Shaping an antibody against a Burkholderia acyl-CoA thioesterase

Our target is an acyl-CoA thioesterase from Burkholderia ubonensis, possibly just one domain of it: MKQGTILNISRRLVMSKDLNGSHRLFGGTILSWIDEQAYVEAISLLDADNVVTRYISEVEFISGAKVGDVVEVRTVFCKTGRTSITLKVEVFNFTTQKVIATANEVVMVNVDKSGLPLMCKQPHPSVNNDAS

Our starting binder is an antibody Fv: VH: QVQLQQSDAELVKPGASVKISCKASGYTDNDYVMHWVKQKPEQGLEWIGYIIMHNGSSKYNEKFKGKATLTADKSSSTAYMQLNSLTSEDSAVYFCKMQQPIYWGQGTTLTVSS VL: DIVMTQSQKFMSTSLGNRVSVTCKASQNIEEVVAWFQQKPGQSPKTLIYSASRRASGVPDRFTGSGSGTDFTLTINNVQSEDLAEYFCQQNIFLKATFGGGTKLEIK

Computed backbone of the complex, before any changes:
């Protein structure tokens, strides 16, 4: 897969649980959206059973959202290593058309049941089909 | 209604520097990104970079690193682009563009003459 | 980098006709495409965002379509004021790239 490939874009509804008492998005909620989307993409692209977050870069917080806004989480493929994948993530408010946050580097690591780094399965069909 | 007002056209000599301004009116929040775009006659639009208004963080097209410097004054809702070491290849119309909501400035014509 | 290609540089049409301006992205960008109109001597104006959503104040004769890599701006019932150049753009991750433009002439 080439560097810069845009991956799946997911959408979600902003709920009151996502906001603080001042009706502003929790920074922790934004980070959870980034981490969750990176997890989903890493599982799929690495054909992994389990991944862990190794690193999230500096996050630029630009704007917010209100209850009822629709948010998109956009992910770009940067690179793969022997046990890892590096992604770029953008959180976008589809309703207001404003960017909520960006993370330029999110590193997910393929791990075994013990949490040790596991070499990624290649995108070779025979490996992916043995459980069917 | 949002309006982006850019500074007047500039005529400068090679090797000089210029600073182009872009003032947003009708929009008082600093929760947006300001882009800068170059347009030469009969050539397409070329992205220079962006600046995040509320914290001054910027990113550049690799082609313009060292050529352009983006700054912002959030108290006046004004973005600036400085172009250094000017050559005739820098002669163009330069636009500011608000990311969201999407508005364009009127353009600033830069002429670099020997 | 994502390259946006507008293969037609020039188009000519008559009032009342329907024209389509095409744009091709170098990779799947889903619906993250905008269309701009630039009239002679003016700054660009936003027509369409998110591939198919019309910006405020844009006549309904302008429609956008497409997803993935192939995008189309359609102008129905072309009017004399539609004499302009039309650009597509993507800006995923705040990095904008523009198509080369399509100039529409009206006879």
């Amino acid at each position: 897969m080439k560097q810069g490939t845009i991956l799946n874009i997911s959408r979600r509804l902003v709920m009151s649980k996502d906001l603080n008492g001042s009706h502003r998005l929790f920074g922790g909620t934004i980070l959870s959206w980034i981490d969750e989307q990176a997890y989903v993409e890493a599982i799929s692209l690495l054909d992994a059973d389990n991944v862990v977050t190794r690193y999230i870069s500096e996050v630029e917080f630009i704007s917010g959202a209100k209850v009822g806004d629709v948010v998109e989480v956009r992910t770009v493929f940067c690179k793969t290593g022997r046990t890892s994948i590096t992604l770029k993530v953008e959180v976008f408010n589809f309703t207001t058309q404003k960017v909520i946050a960006t993370a330029n580097e999110v590193v997910m690591v393929n791990v075994d049941k013990s949490g040790l780094p596991l070499m990624c399965k290649q995108p070779h069909p025979s490996v992916n089909n043995d459980a069917s | 209604q949002v309006q982006l007002q850019q500074s007047d056209a500039e005529l400068v000599k090679p090797g000089a520097s210029v600073k182009i301004s872009c003032k947003a009116s009708g929009y008082t929040d600093n929760d947006y990104v300001m882009h800068w775009v170059k347009q030469k006659p009969e050539q397409g639009l070329e992205w220079i970079g962006y600046i995040i208004m509320h914290n001054g963080s910027s990113k550049y097209n690799e082609k313009f690193k060292g050529k352009a410097t983006l700054t912002a004054d959030k108290s006046s809702s004004t973005a600036y682009m400085q172009l250094n070491s000017l050559t005739s290849e820098d002669s163009a119309v330069y636009f500011c563009k608000m990311q969201q909501p999407i508005y364009w400035g009127q353009g600033t014509t830069l002429t670099v003459s020997s | 980098d994502i390259v946006m290609t507008q293969s037609q540089k020039f188009m000519s049409t008559s009032l009342g006709n329907r024209v389509s301006v095409t744009c091709k992205a170098s990779q799947n960008i889903e619906e993250v495409v905008a269309w701009f109109q630039q009239k002679p001597g003016q700054s660009p104006k936003t027509l369409i965002y998110s591939a198919s959503r019309r910006a405020s104040g844009v006549p309904d004769r302008f429609t956008g379509s497409g997803s993935g890599t192939d995008f189309t701006l359609t102008i129905n019932n072309v009017q004399s004021e539609d004499l302009a150049e039309y650009f597509c753009q993507q800006n995923i991750f705040l990095k904008a790239t523009f198509g080369g433009g399509t100039k529409l002439e009206i006879k």

The site is a stretch of strands, including Ile9, Arg74, Val76, Lys88, Glu90, Gln97, Lys98 and Val99, together with loops carrying Ile6, Glu60, Ile62 and Phe94. Target residues have no prefix, while H: and L: mark the antibody's heavy and light chains, each numbered sequentially. Every structure and every effect on binding here comes from computation, not experiment. Each design is built on the best so far, which we call the baseline.

We begin with H:V33W and L:F93E, and the design ranks far worse. In the baseline, H:Val33 in CDR-H1 rests against Ile62, while L:Phe93 in CDR-L3 lies across Arg74 to Val76 and Lys88 to Glu90, its backbone hydrogen-bonded to Glu90. The variant cannot be placed reliably. Tryptophan may be too bulky, or glutamate unwelcome beside Val76 and Glu90.

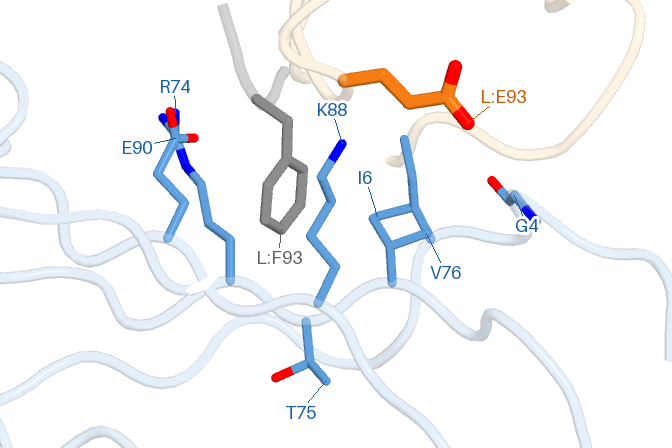
L:F93E laid onto the baseline pose near Arg74, Val76, Lys88 and Glu90, with the old side chain gray, the new one orange and target residues blue. Throughout, dashed lines are the polar contacts of just the one model drawn; the discussion ignores those that don't recur across predictions.

Next come L:I29S and L:L94V, for a large predicted loss. L:Ile29 in CDR-L1 normally touches Ile6, and L:Leu94 in CDR-L3 touches Val99. Both mutations shorten a hydrophobic side chain, which plausibly weakens that packing, but the model gives no dependable complex to check.

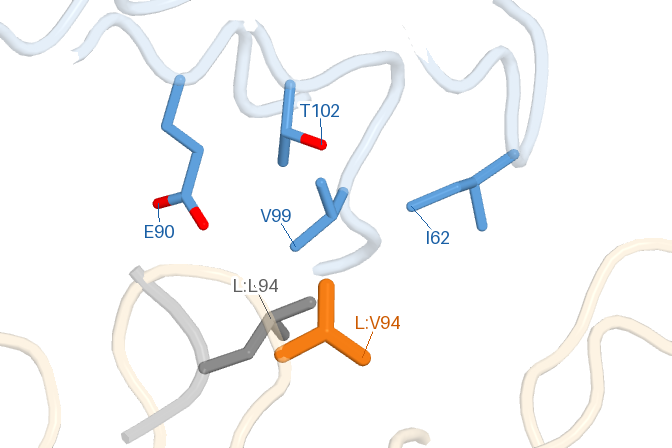
L:L94V with Ile62, Glu90, Val99 and Thr102.

With H:V33T and L:F93Y, predicted binding is sharply reduced. Each adds a hydroxyl to a nonpolar side chain, one beside Ile62 and the other over the strands at Val76. Burying a hydroxyl without a partner is costly, though with the binding mode now uncertain this is only a possible explanation.

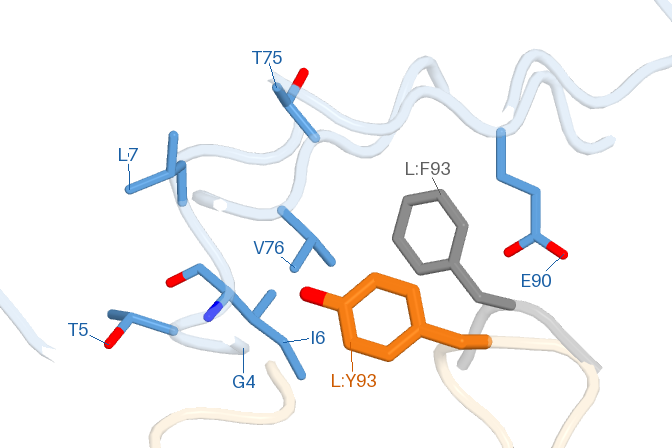
L:F93Y laid onto the baseline pose, with Ile6, Thr75, Val76 and Glu90.

The design carrying H:S57N and L:F93L ranks far better. In CDR-H2, H:Ser57 only grazes Glu60, whereas asparagine reaches it and forms a hydrogen bond. L:Leu93 gives up the ring's contacts with Arg74, Thr75 and Val89, but keeps Val76, Lys88 and the backbone bond to Glu90, and adds Thr102. CDR-L1 also picks up Lys2 and Gln3, while L:Gln27 loses its bond to Ile6. A compact aliphatic side chain may sit more comfortably on these strands, but either mutation could account for the gain. Both enter the baseline.

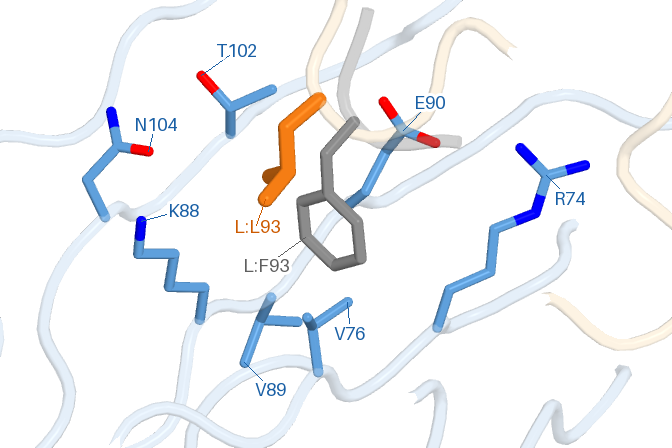
L:F93L with Arg74, Val76, Lys88, Glu90 and Thr102.

Now take L:N28D with L:L94V, which is predicted to bind much worse. L:Asn28 in CDR-L1 hydrogen-bonds to the backbone of Ile6, and aspartate's side chain cannot donate as an amide does. Valine at L:94 may again be too short for Val99. No reliable complex emerges, and the shared valine is a suspect, although it is never tested alone.

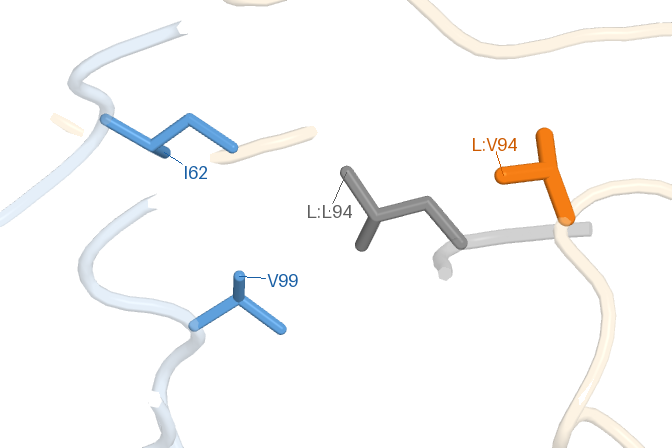
L:L94V laid onto the baseline pose, with Ile62 and Val99.

H:N57T and L:I29V together are expected to hurt badly. Threonine replaces the amide that bonds to Glu60 and, like serine, may lack the reach. L:Ile29 only brushes Ile6 in this baseline, so its contacts say little about the cost of valine. The model settles on no clear placement.

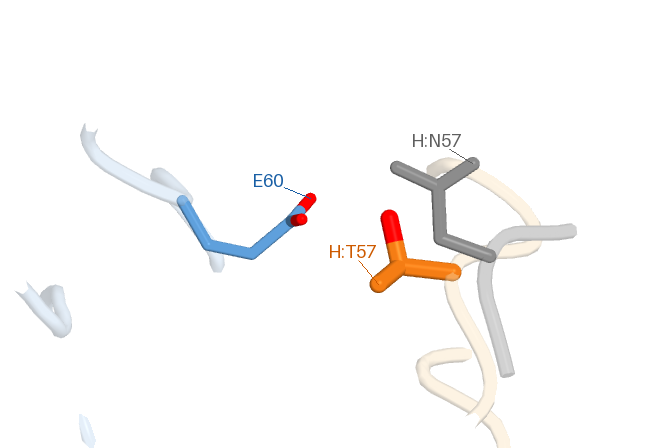
H:N57T laid onto the baseline pose, with Glu60.

For L:E30Y with L:L94M, predicted binding is improved. L:Glu30 in CDR-L1 lies against Ile6 and Ile9, nonpolar company for a carboxylate. Tyrosine keeps both, extends to Leu7 and hydrogen-bonds to its backbone. L:Met94 retains Val99, also reaches Ile62, and gains a backbone bond to Glu90. Elsewhere L:Gln27 bonds to the backbone of Gly4 and Ile6, while H:His54 loses Ile62 and H:Asp31 loses its packing against Lys98. Fuller coverage of hydrophobic surface is a likely reason for the gain, and we carry both mutations forward.

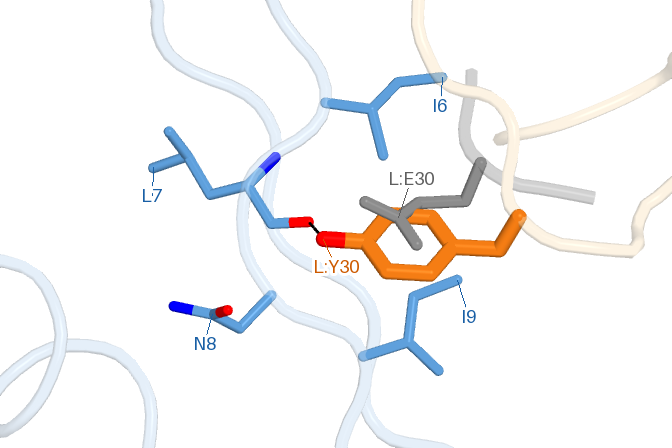
L:E30Y with Ile6, Leu7, Asn8 and Ile9.

The pair L:Y30D and L:L93F ranks worse. Aspartate keeps Ile9 but loses Ile6 and Leu7, and brings its negative charge close to Glu72. Phenylalanine recovers its broad footprint on the strands, yet L:Met94 loses its backbone bond to Glu90. Charge repulsion and a poorer fit in CDR-L3 could both contribute.

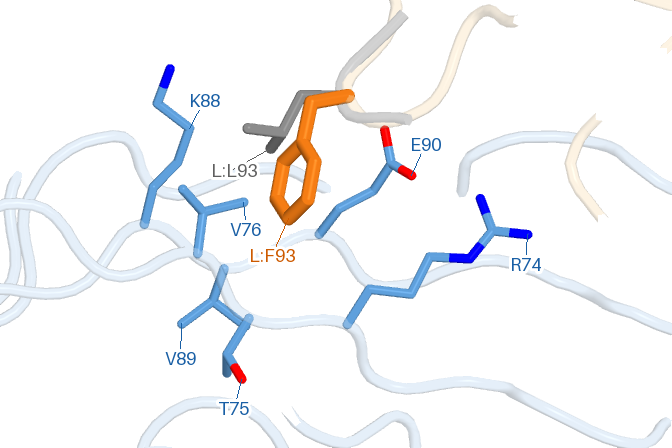
L:L93F with Arg74, Thr75, Val76, Lys88, Val89 and Glu90.

With H:Y27V and L:S50N, predicted binding is essentially unchanged, and we keep the baseline. Valine in CDR-H1 drops the tyrosine's hydrogen bond to Lys98, and the salt bridge from H:Asp31 to that lysine goes too. In CDR-L2, asparagine settles against Phe94, where serine only skims Phe94 and Gln97. Either these contacts matter little or the changes offset each other.

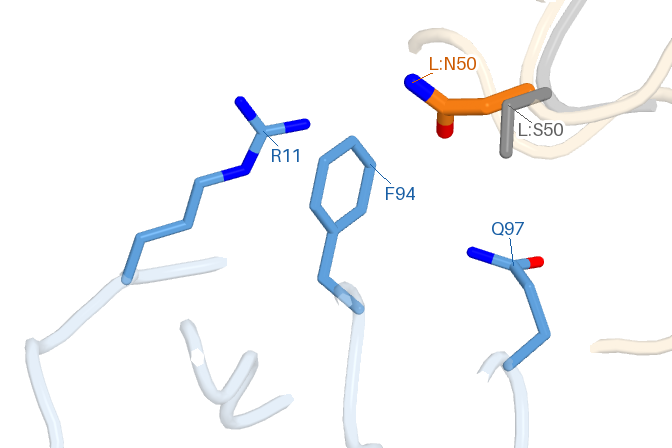
L:S50N with Arg11, Phe94 and Gln97.

H:K59R combined with L:I92N gives a large predicted loss, with no trustworthy complex. H:Lys59 in CDR-H2 hardly meets Asn104, and arginine preserves its charge. L:Ile92 in CDR-L3 sits against Ile6, so turning it polar looks the likelier cause, though the two are not separated.

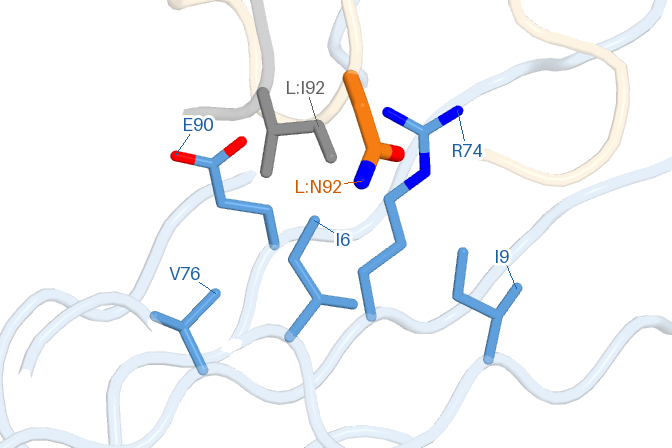
L:I92N with Ile6, Ile9, Arg74, Val76 and Glu90.

We turn to L:Y49S and L:L93Y, and this design ranks much worse. Serine removes the framework ring that leans on Gln97, while tyrosine puts a larger, polar-tipped ring where leucine meets Val76, Lys88 and Glu90. The model cannot position this antibody with any certainty.

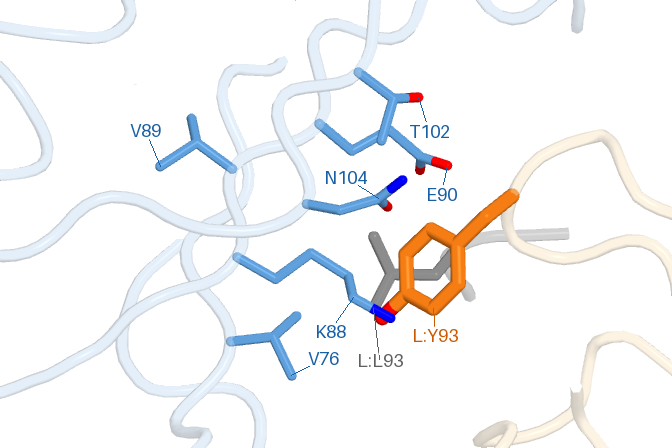
L:L93Y with Val76, Lys88, Glu90 and Thr102.

Pairing L:I92M with L:L93Y also leaves predicted binding greatly reduced and the placement unresolved. Methionine offers Ile6 a hydrophobic partner, though of a different shape. Tyrosine at L:93 has now accompanied a large predicted loss with three different partner mutations. Since phenylalanine can be accommodated, we may infer that the hydroxyl is the trouble.

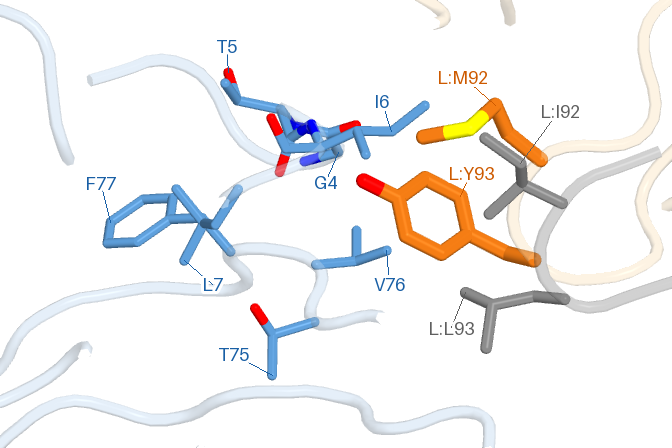
L:L93Y and L:I92M laid onto the baseline pose, with Ile6, Leu7, Val76 and Phe77.

The design with H:V33T and L:S50L is predicted to bind worse. Threonine sits closer against Ile62 than valine does, leucine makes fuller contact with Phe94 and Gln97, and H:Asp31 and H:His54 gain Ser63 and Ile62. These added contacts do not explain the loss. Still, a complex does form with H:Thr33, which points further toward L:Tyr93 in their earlier pairing.

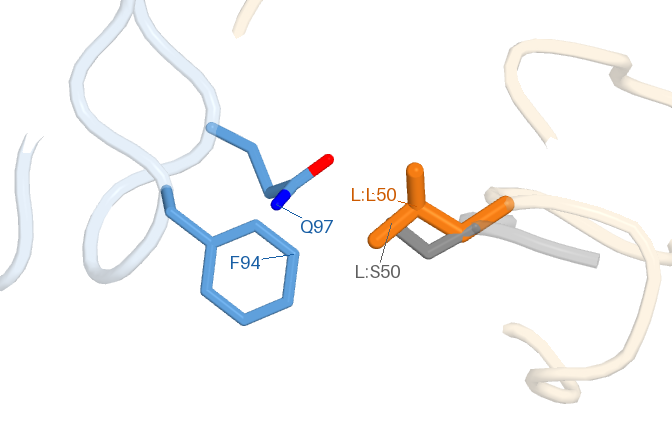
L:S50L with Phe94 and Gln97.

In CDR-H3, H:Q100E and H:P101L bring a predicted gain. H:Gln100 bonds to the backbone of Thr96 and touches Gln97 and Lys98, whereas glutamate keeps only a faint contact with Gln97. Neither proline nor leucine at H:101 engages the target steadily. Elsewhere, H:Asp31 gains Ser63, H:His54 regains Ile62, L:Tyr30 trades packing against Leu7 for Asn8, and L:Ile2 leaves Ile6. The local contacts do not account for the gain, which might reflect a change in loop shape. Both mutations are kept.

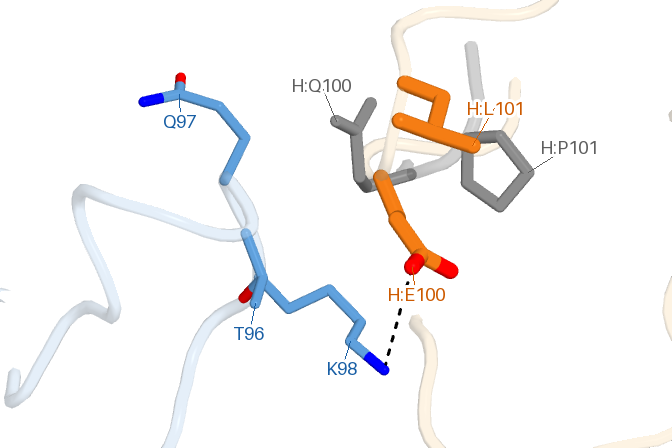
H:Q100E and H:P101L with Thr96, Gln97 and Lys98.

That design is the best overall, and it ranks far better than the start, with a confidently predicted interface. It carries H:S57N, H:Q100E, H:P101L, L:E30Y, L:F93L and L:L94M: VH: QVQLQQSDAELVKPGASVKISCKASGYTDNDYVMHWVKQKPEQGLEWIGYIIMHNGNSKYNEKFKGKATLTADKSSSTAYMQLNSLTSEDSAVYFCKMQELIYWGQGTTLTVSS VL: DIVMTQSQKFMSTSLGNRVSVTCKASQNIYEVVAWFQQKPGQSPKTLIYSASRRASGVPDRFTGSGSGTDFTLTINNVQSEDLAEYFCQQNILMKATFGGGTKLEIK

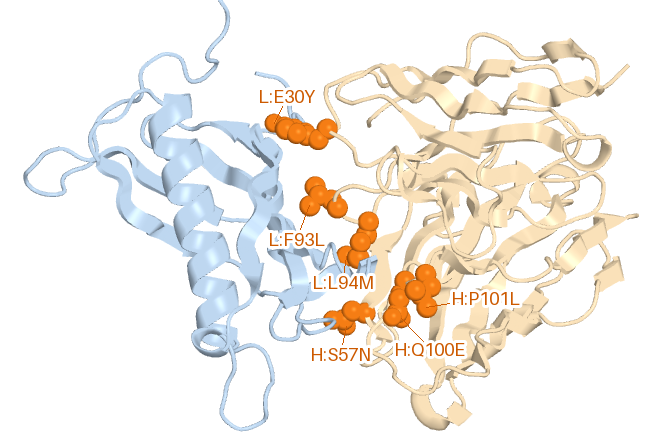
The whole final complex, with the target pale blue, the binder pale orange and side chains that differ from the start as orange spheres.

So what does this target want? Because the mutations come in pairs, we are reading patterns. The predictions favor hydrophobic coverage from the light chain: leucine at L:93 over Val76 and Lys88, methionine at L:94 spanning Ile62 and Val99, and backbone bonds from both to Glu90. Around Ile6 and Ile9, they favor tyrosine at L:30, with isoleucines retained at L:29 and L:92. On the heavy chain, they favor asparagine at H:57 joining H:Asn55 at Glu60, and the H:Glu100 and H:Leu101 pair, for reasons that remain unclear. H:Tyr27 and H:Asp31 also bond to Lys98, though those bonds may be dispensable.

The predictions weigh against tyrosine or glutamate at L:93, valine at L:94, an acid at L:30 near Glu72, and smaller or more polar side chains facing Ile6. They also caution against judging by contact area alone, since a design can touch more of this target and still rank worse.